# A minibinder against the N-acetyltransferase YdaF

The target is YdaF, a ribosomal N-acetyltransferase from the Terrabacteria group. Its designed partner is an 83-residue helical minibinder.

Target sequence: MLKSVELVGTAVKLVPLENMHEQGLYEAAKPKEIWEHLPVKVHRLSDMKQLIESALTAKQEGRELPFAVFDIESHSIVGSTRFLDISLPNKSVEIGWTWYHPSVWRTRVNTECKYLLLKYCFEELKFHRVQFKTDARNKRSRAAIKRLGATQEGISRKHMLLPDGYVRDSVIFSIIDDEWPFVKKRLENFLHEASAENKENASN

Starting binder: MSSDDEDAALWSRLYYTFYQAVYSGSSGSGPGRLSPRTRLRLLNRFIREAKRLGRRNPKFRRPVRRTVKAAREARRAVRRELR

Predicted structure:
Amino acid sequence: MLKSVELVGTAVKLVPLENMHEQGLYEAAKPKEIWEHLPVKVHRLSDMKQLIESALTAKQEGRELPFAVFDIESHSIVGSTRFLDISLPNKSVEIGWTWYHPSVWRTRVNTECKYLLLKYCFEELKFHRVQFKTDARNKRSRAAIKRLGATQEGISRKHMLLPDGYVRDSVIFSIIDDEWPFVKKRLENFLHEASAENKENASN
Amino acid sequence: MSSDDEDAALWSRLYYTFYQAVYSGSSGSGPGRLSPRTRLRLLNRFIREAKRLGRRNPKFRRPVRRTVKAAREARRAVRRELR
């Protein structure tokens, strides 16, 4: 079972998920566009409570390690992400169940979250593999994962029945330990560029 | 909130119950699934409540039918595990 950890960057902080985060996560979850390509939708506080309880149960069983994502500047919860499918014998993990409030979608938040999580996996945990999955129709997520430097490994055809009755294909990506030094430099460059763009954000 | 909006929220919650029983924490056949007894309880609750929604609101009839069919198949598999 992975030990709980807080990961702190310059723009974001990843805090181990707790029941006390329910209200902040619910407020961040209200925009409908968050849930377009996710298998569930949060309509009310009790839906968020159910998601948190499920995640904490999976944590207790050693299957997941969920985080609340804080924006350091605003001191607000802006989303969530998780380690999934944790395999200590194989030193592998998936990063997924990732969502953010739309106000941070075109900011350094996602890039820094991935940076912090990947750095922890490869440098502290000495893992061999980090995996990502996304809906084949989710062009935004596919482009973002590929932009990290992840390798597409394949497509799980008709992988999951969704609430509207659609049976989605899921695209599988990975980053391996041999690739981390190159991916790390790539992400650090993106974070440097994003910092410069934030200084100009009012003109966009 | 309209009656259809309330039923959409209910369907989302019911679907998540199905998702937990079938997909949660698994990237394959590994140890990431809930216990068979827990999965059975979730599937029974889902099937009962989803069928009620599908009879009440035609908008959800098709996705309910498809998902209940999948849930019944999953339930049969879970029952075999428990034998």

The site on YdaF includes a strand-and-loop segment, H159 to G165, that offers both nonpolar side chains and backbone hydrogen-bonding groups. It also takes in the loop around P39, a helix bearing L51 and S54, and a mixed patch containing R63, D85, W97 and K133. The starting binder meets this surface with helix 1, the following loop and helix 3.

All structures and effects described here come from computation rather than experiment. Mutations are always in the binder, and each variant is compared with the template, the best design up to that point.

## Y15→L, Y16→F and T67→A

Placed in the starting design, Y15→L, Y16→F and T67→A shift predicted binding very unfavorably. In the template, binder Y15 lies against target P39 and L161 to P163 and hydrogen-bonds to the L161 backbone. Binder Y16 bonds to target S54, and binder T67 touches target L161. The mutations remove hydroxyls and shrink side chains, but the variant cannot be placed reliably on the target, so the cause remains uncertain.

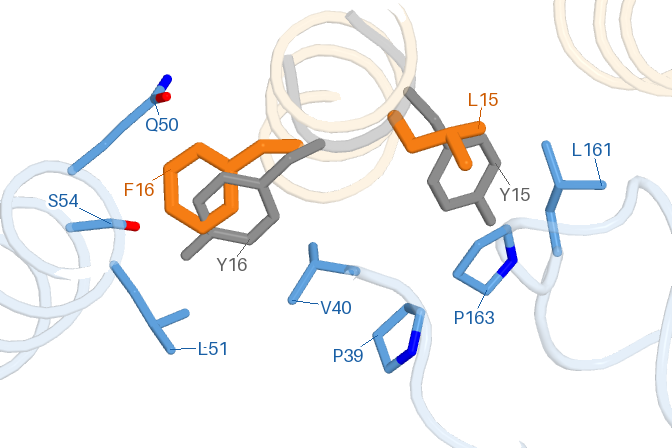
Y15→L and Y16→F near target P39, L51, S54 and L161, with old side chains gray, new ones orange and target residues blue. Here and below, any dashes link polar atoms that lie close in one sampled model; the description keeps to bonds found in a majority of the models.

## Y15→F and Y23→F

The computed effect of Y15→F with Y23→F is unfavorable. In the template, these helix 1 tyrosines hydrogen-bond to the backbone of target L161. Phenylalanine keeps the ring and drops only the hydroxyl, which suggests that one or both hydroxyls help locate the helix. No dependable model of the new complex emerges, and the starting design remains the template.

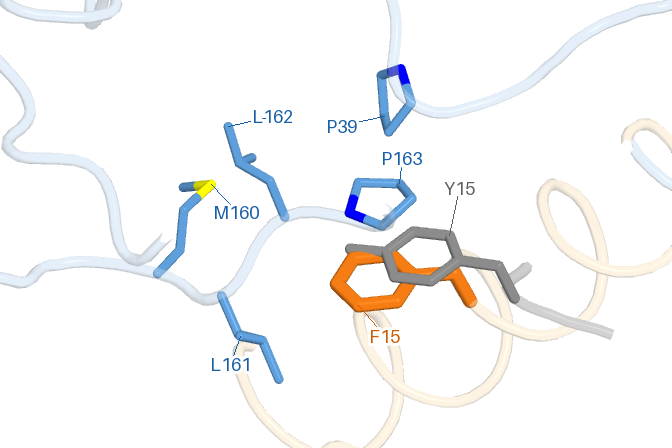
Y15→F beside target P39 and M160 to P163.

## Y16→F and T67→H

Modelled binding improves after Y16→F and T67→H. Binder F16 gives up the bond to target S54 but keeps its seat against V40, Q50, L51 and S54. On helix 3, H67 reaches farther than threonine, touching target P163 as well as L161 and hydrogen-bonding to the L162 backbone. Imidazole plausibly suits this segment by combining a flat face with polar nitrogens, although either mutation could contribute. Both enter the template.

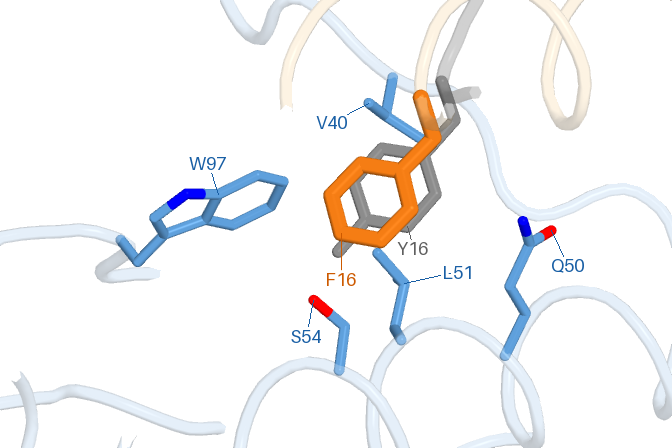
Y16→F among target V40, Q50, L51 and S54.

## S24→G, S26→M and R66→L

Together, S24→G, S26→M and R66→L leave the predicted hold on YdaF tighter. In the binder loop, G24 loses serine's hydrogen bond to target R63. Position 26, previously without a lasting contact, now lays methionine against target L84 and W97 and bonds through its backbone to E64. The backbones of binder S27 and G28 gain bonds to target K133 and H159, respectively.

On helix 3, L66 stays against target G165 but loses arginine's hydrogen bond there and its contact with L161. This variant alone cannot apportion the gain, and all three mutations are carried forward.

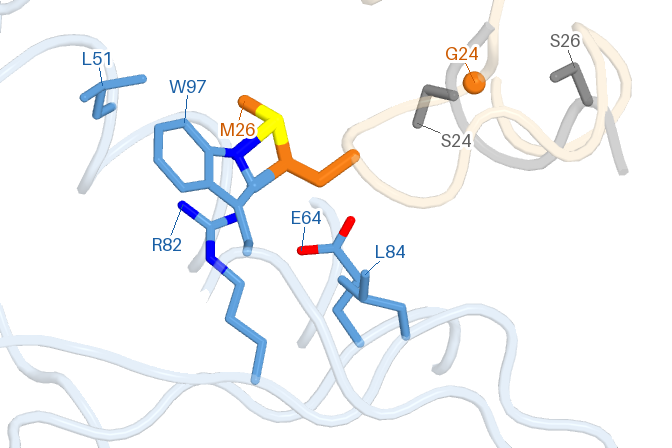
S24→G and S26→M near target E64, L84 and W97, with the old binder superimposed on the new pose.

## A9→E, L34→P and H67→S

A9→E, L34→P and H67→S are predicted to make the binder far inferior to the template. Binder E9 still touches target H43, while P34 loses a marginal contact with target R63. Binder S67 only grazes L161, forfeiting histidine's contact with P163 and its bond to L162. Binder M26 also disengages. Damage to the loop, the helix 3 contacts or both could be responsible.

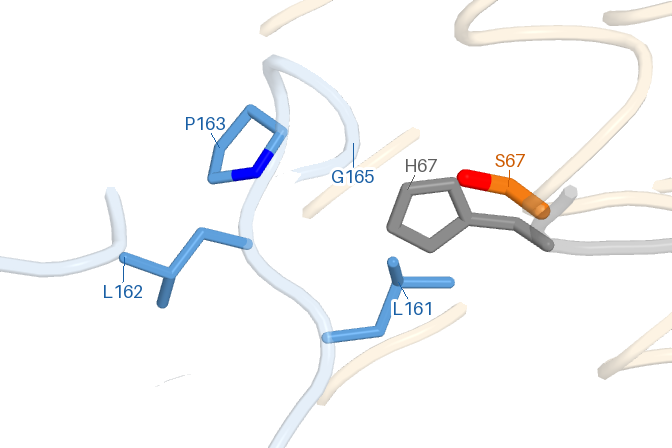
H67→S facing target L161, L162, P163 and G165.

## G24→S and M26→S

The double reversion G24→S and M26→S is of interest because it hardly moves predicted binding. Binder S24 regains its bond to target R63, while the methionine's contacts and the loop's bonds to target K133 and H159 disappear. The two loop arrangements thus seem roughly equivalent. Since L66 is still present, R66→L probably accounts for much of the earlier gain, though its contacts do not explain why. The template keeps G24 and M26.

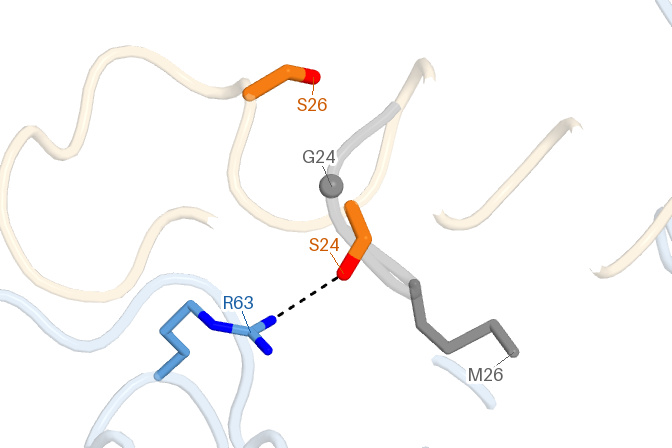
G24→S and M26→S near target R63, with the old binder superimposed on the new pose.

## P63→V

Introduced alone, P63→V shifts computed binding favorably. The binder's proline only brushes target P163, whereas valine rests against D164, and neighboring binder R62 gains a bond to the D164 backbone. Replacing proline also restores a backbone NH and may make helix 3 more regular. These gains apparently outweigh the loss of binder loop contacts with target L84 and K133. V63 joins the template.

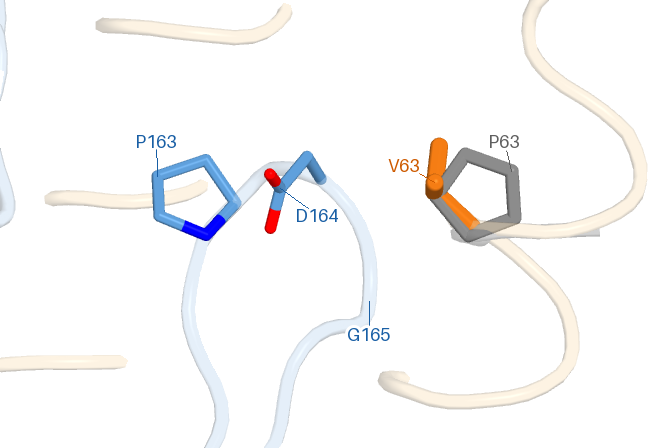
Binder P63→V beside target P163, D164 and G165.

## Y19→M and S35→R

The predicted effect of Y19→M with S35→R is favorable. On helix 1, M19 keeps tyrosine's contact with target M160 but releases P39, which binder M26 now touches. Binder S27 recovers its backbone bond to target K133. A slimmer, flexible residue at 19 may give the loop room to settle. R35, in the binder loop, has no persistent partner on the target, though an indirect contribution is possible. Both mutations are retained.

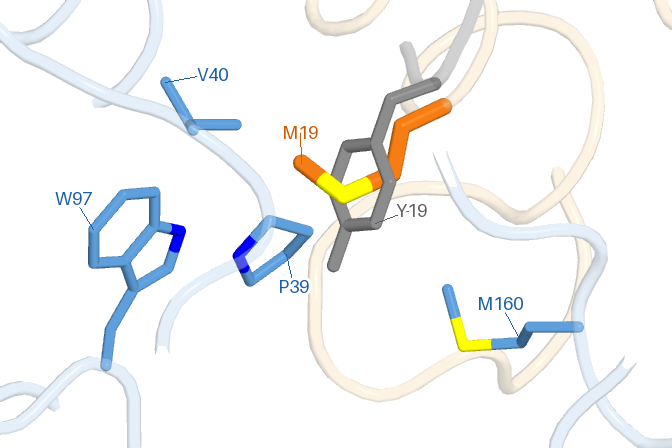
Y19→M among target P39, V40, W97 and M160.

## M26→S and H67→S

Modelled binding deteriorates sharply after M26→S and H67→S. Binder S26 loses target P39 but still touches W97 and now hydrogen-bonds to it. Binder S67 scarcely reaches target L161 and loses L162 and P163. Because serine at 26 is tolerated in the earlier double reversion, the missing histidine is the likelier cause.

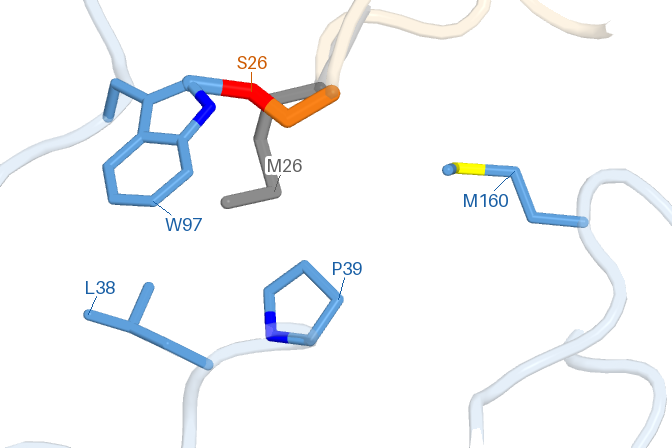
M26→S near target L38, P39, W97 and M160.

## L66→A and H67→S

L66→A and H67→S leave the expected hold on the target much looser. In this template, binder L66 only skims target L161 and G165, so alanine sacrifices little direct contact. Serine at 67 again gives up the ring's packing and the bond to the target backbone. That appears the larger loss, although a cost from A66 cannot be excluded.

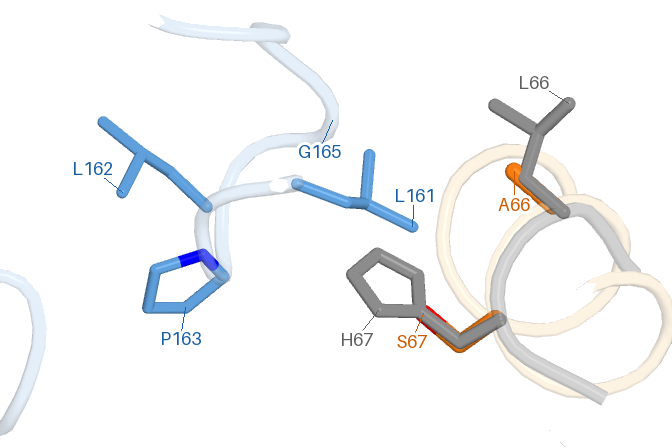
L66→A and H67→S opposite target L161, L162, P163 and G165.

## L34→P

By itself, L34→P makes the binder inferior to the template in predicted binding. Leucine in the binder loop lies against target R63, whereas proline makes only glancing contact with E61 and R63. Binder R33 also loses target R63 and I86, and binder G28 loses its bond to H159. Proline's constrained backbone probably reshapes the loop, and new contacts from binder M19 and G32 do not appear to compensate.

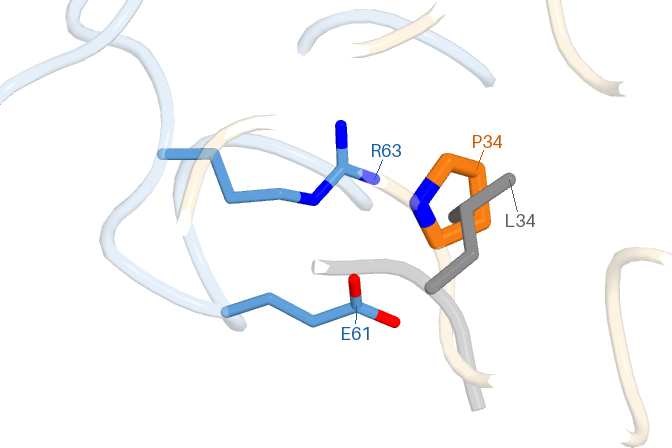
L34→P beside target E61 and R63.

## S29→E and H67→L

The pair S29→E and H67→L merits attention because it impairs computed binding. In the binder loop, E29 trades serine's hydrogen bond to target D85 for a salt bridge to K133, but brings its negative charge close to D85 and E94. Binder L67 keeps contact with target L161, loses P163 and has no polar side-chain group to offer the L162 backbone. Either charge repulsion or the lost histidine could explain the decline.

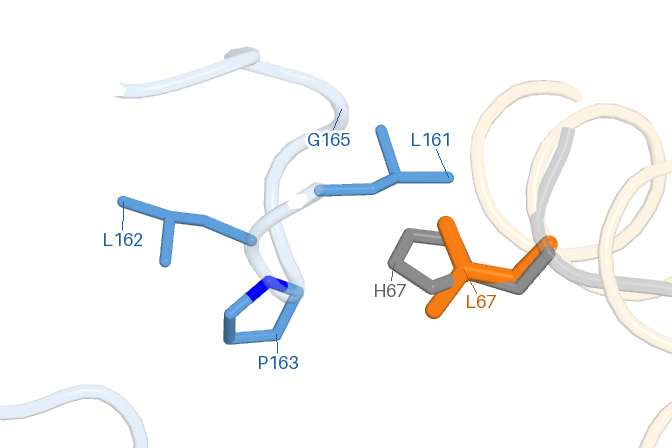
H67→L facing target L161, L162, P163 and G165.

## E6→W and H67→I

Placed in the template, E6→W and H67→I shift modelled binding very unfavorably. Binder W6, on helix 1, gains a contact with target R44. Binder I67 touches target L161 and P163 as histidine does, but lacks the bond to L162. Unless the tryptophan is itself harmful, this suggests that nonpolar contact alone is insufficient at 67.

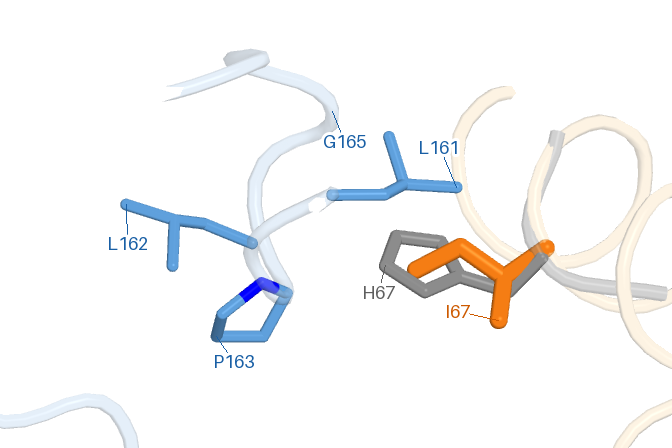
H67→I against target L161 to P163, with G165 nearby.

## H67→S and A74→E

The predicted effect of H67→S with A74→E is strongly unfavorable. Position 74 on binder helix 3 makes no lasting target contact as either residue, while S67 retains only a faint touch on target L161. The loss of histidine is the simplest explanation, though the added charge could act indirectly.

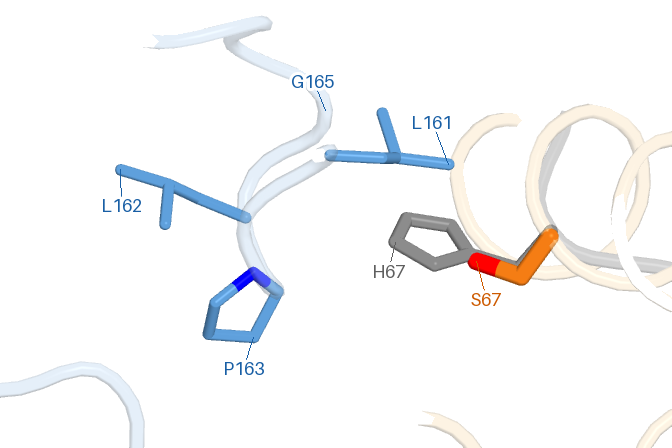
H67→S beside target L161, L162, P163 and G165.

## L34→P and H67→S

Computed binding deteriorates greatly after L34→P and H67→S. Binder R33 again loses target R63 and I86, and position 67 loses L162 and P163. New contacts from binder W11, G32 and V63 seem not to make up the difference. Since L34→P alone costs less in the same template, the comparison points to a separate penalty for H67→S.

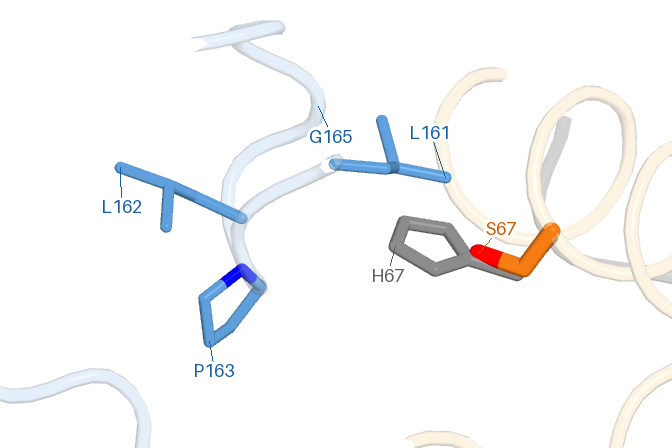
H67→S near target L161, L162, P163 and G165.

## The resulting design

The best design overall is the template formed when Y19→M and S35→R are added. It also carries Y16→F, S24→G, S26→M, P63→V, R66→L and T67→H. Its interface is modelled with confidence, and it is predicted to bind far better than the starting design.

Final binder: MSSDDEDAALWSRLYFTFMQAVYGGMSGSGPGRLRPRTRLRLLNRFIREAKRLGRRNPKFRRVVRLHVKAAREARRAVRRELR

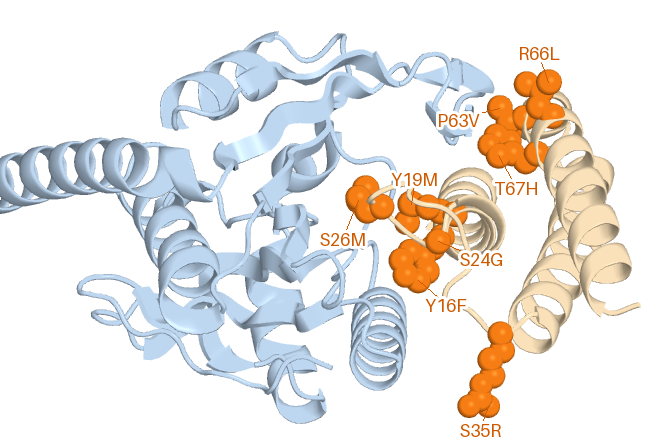
The final complex, with the target pale blue, the binder pale orange and side chains that differ from the start as orange spheres.

## What YdaF asks of a binder

The predictions favor a binder that covers target M160 to P163 while hydrogen-bonding to that segment's backbone. Polar rings do both jobs: Y15 and Y23 from helix 1, and H67 from helix 3. Every variant that replaces any of them fares worse, although none is replaced alone.

Around this core, the favored design uses nonpolar side chains: binder F16 against target V40 and L51, M19 against M160, L34 against target R63, and binder V63 against D164. Leucine appears preferable to arginine at 66. Binder positions 24 and 26 are more permissive, accepting either glycine with methionine or a pair of serines.

The predictions argue against proline at binder positions 34 and 63, against removing the hydroxyls of Y15 and Y23 together, and against serine or aliphatic replacements for H67. More tentatively, they discourage an acidic side chain near target D85 and E94.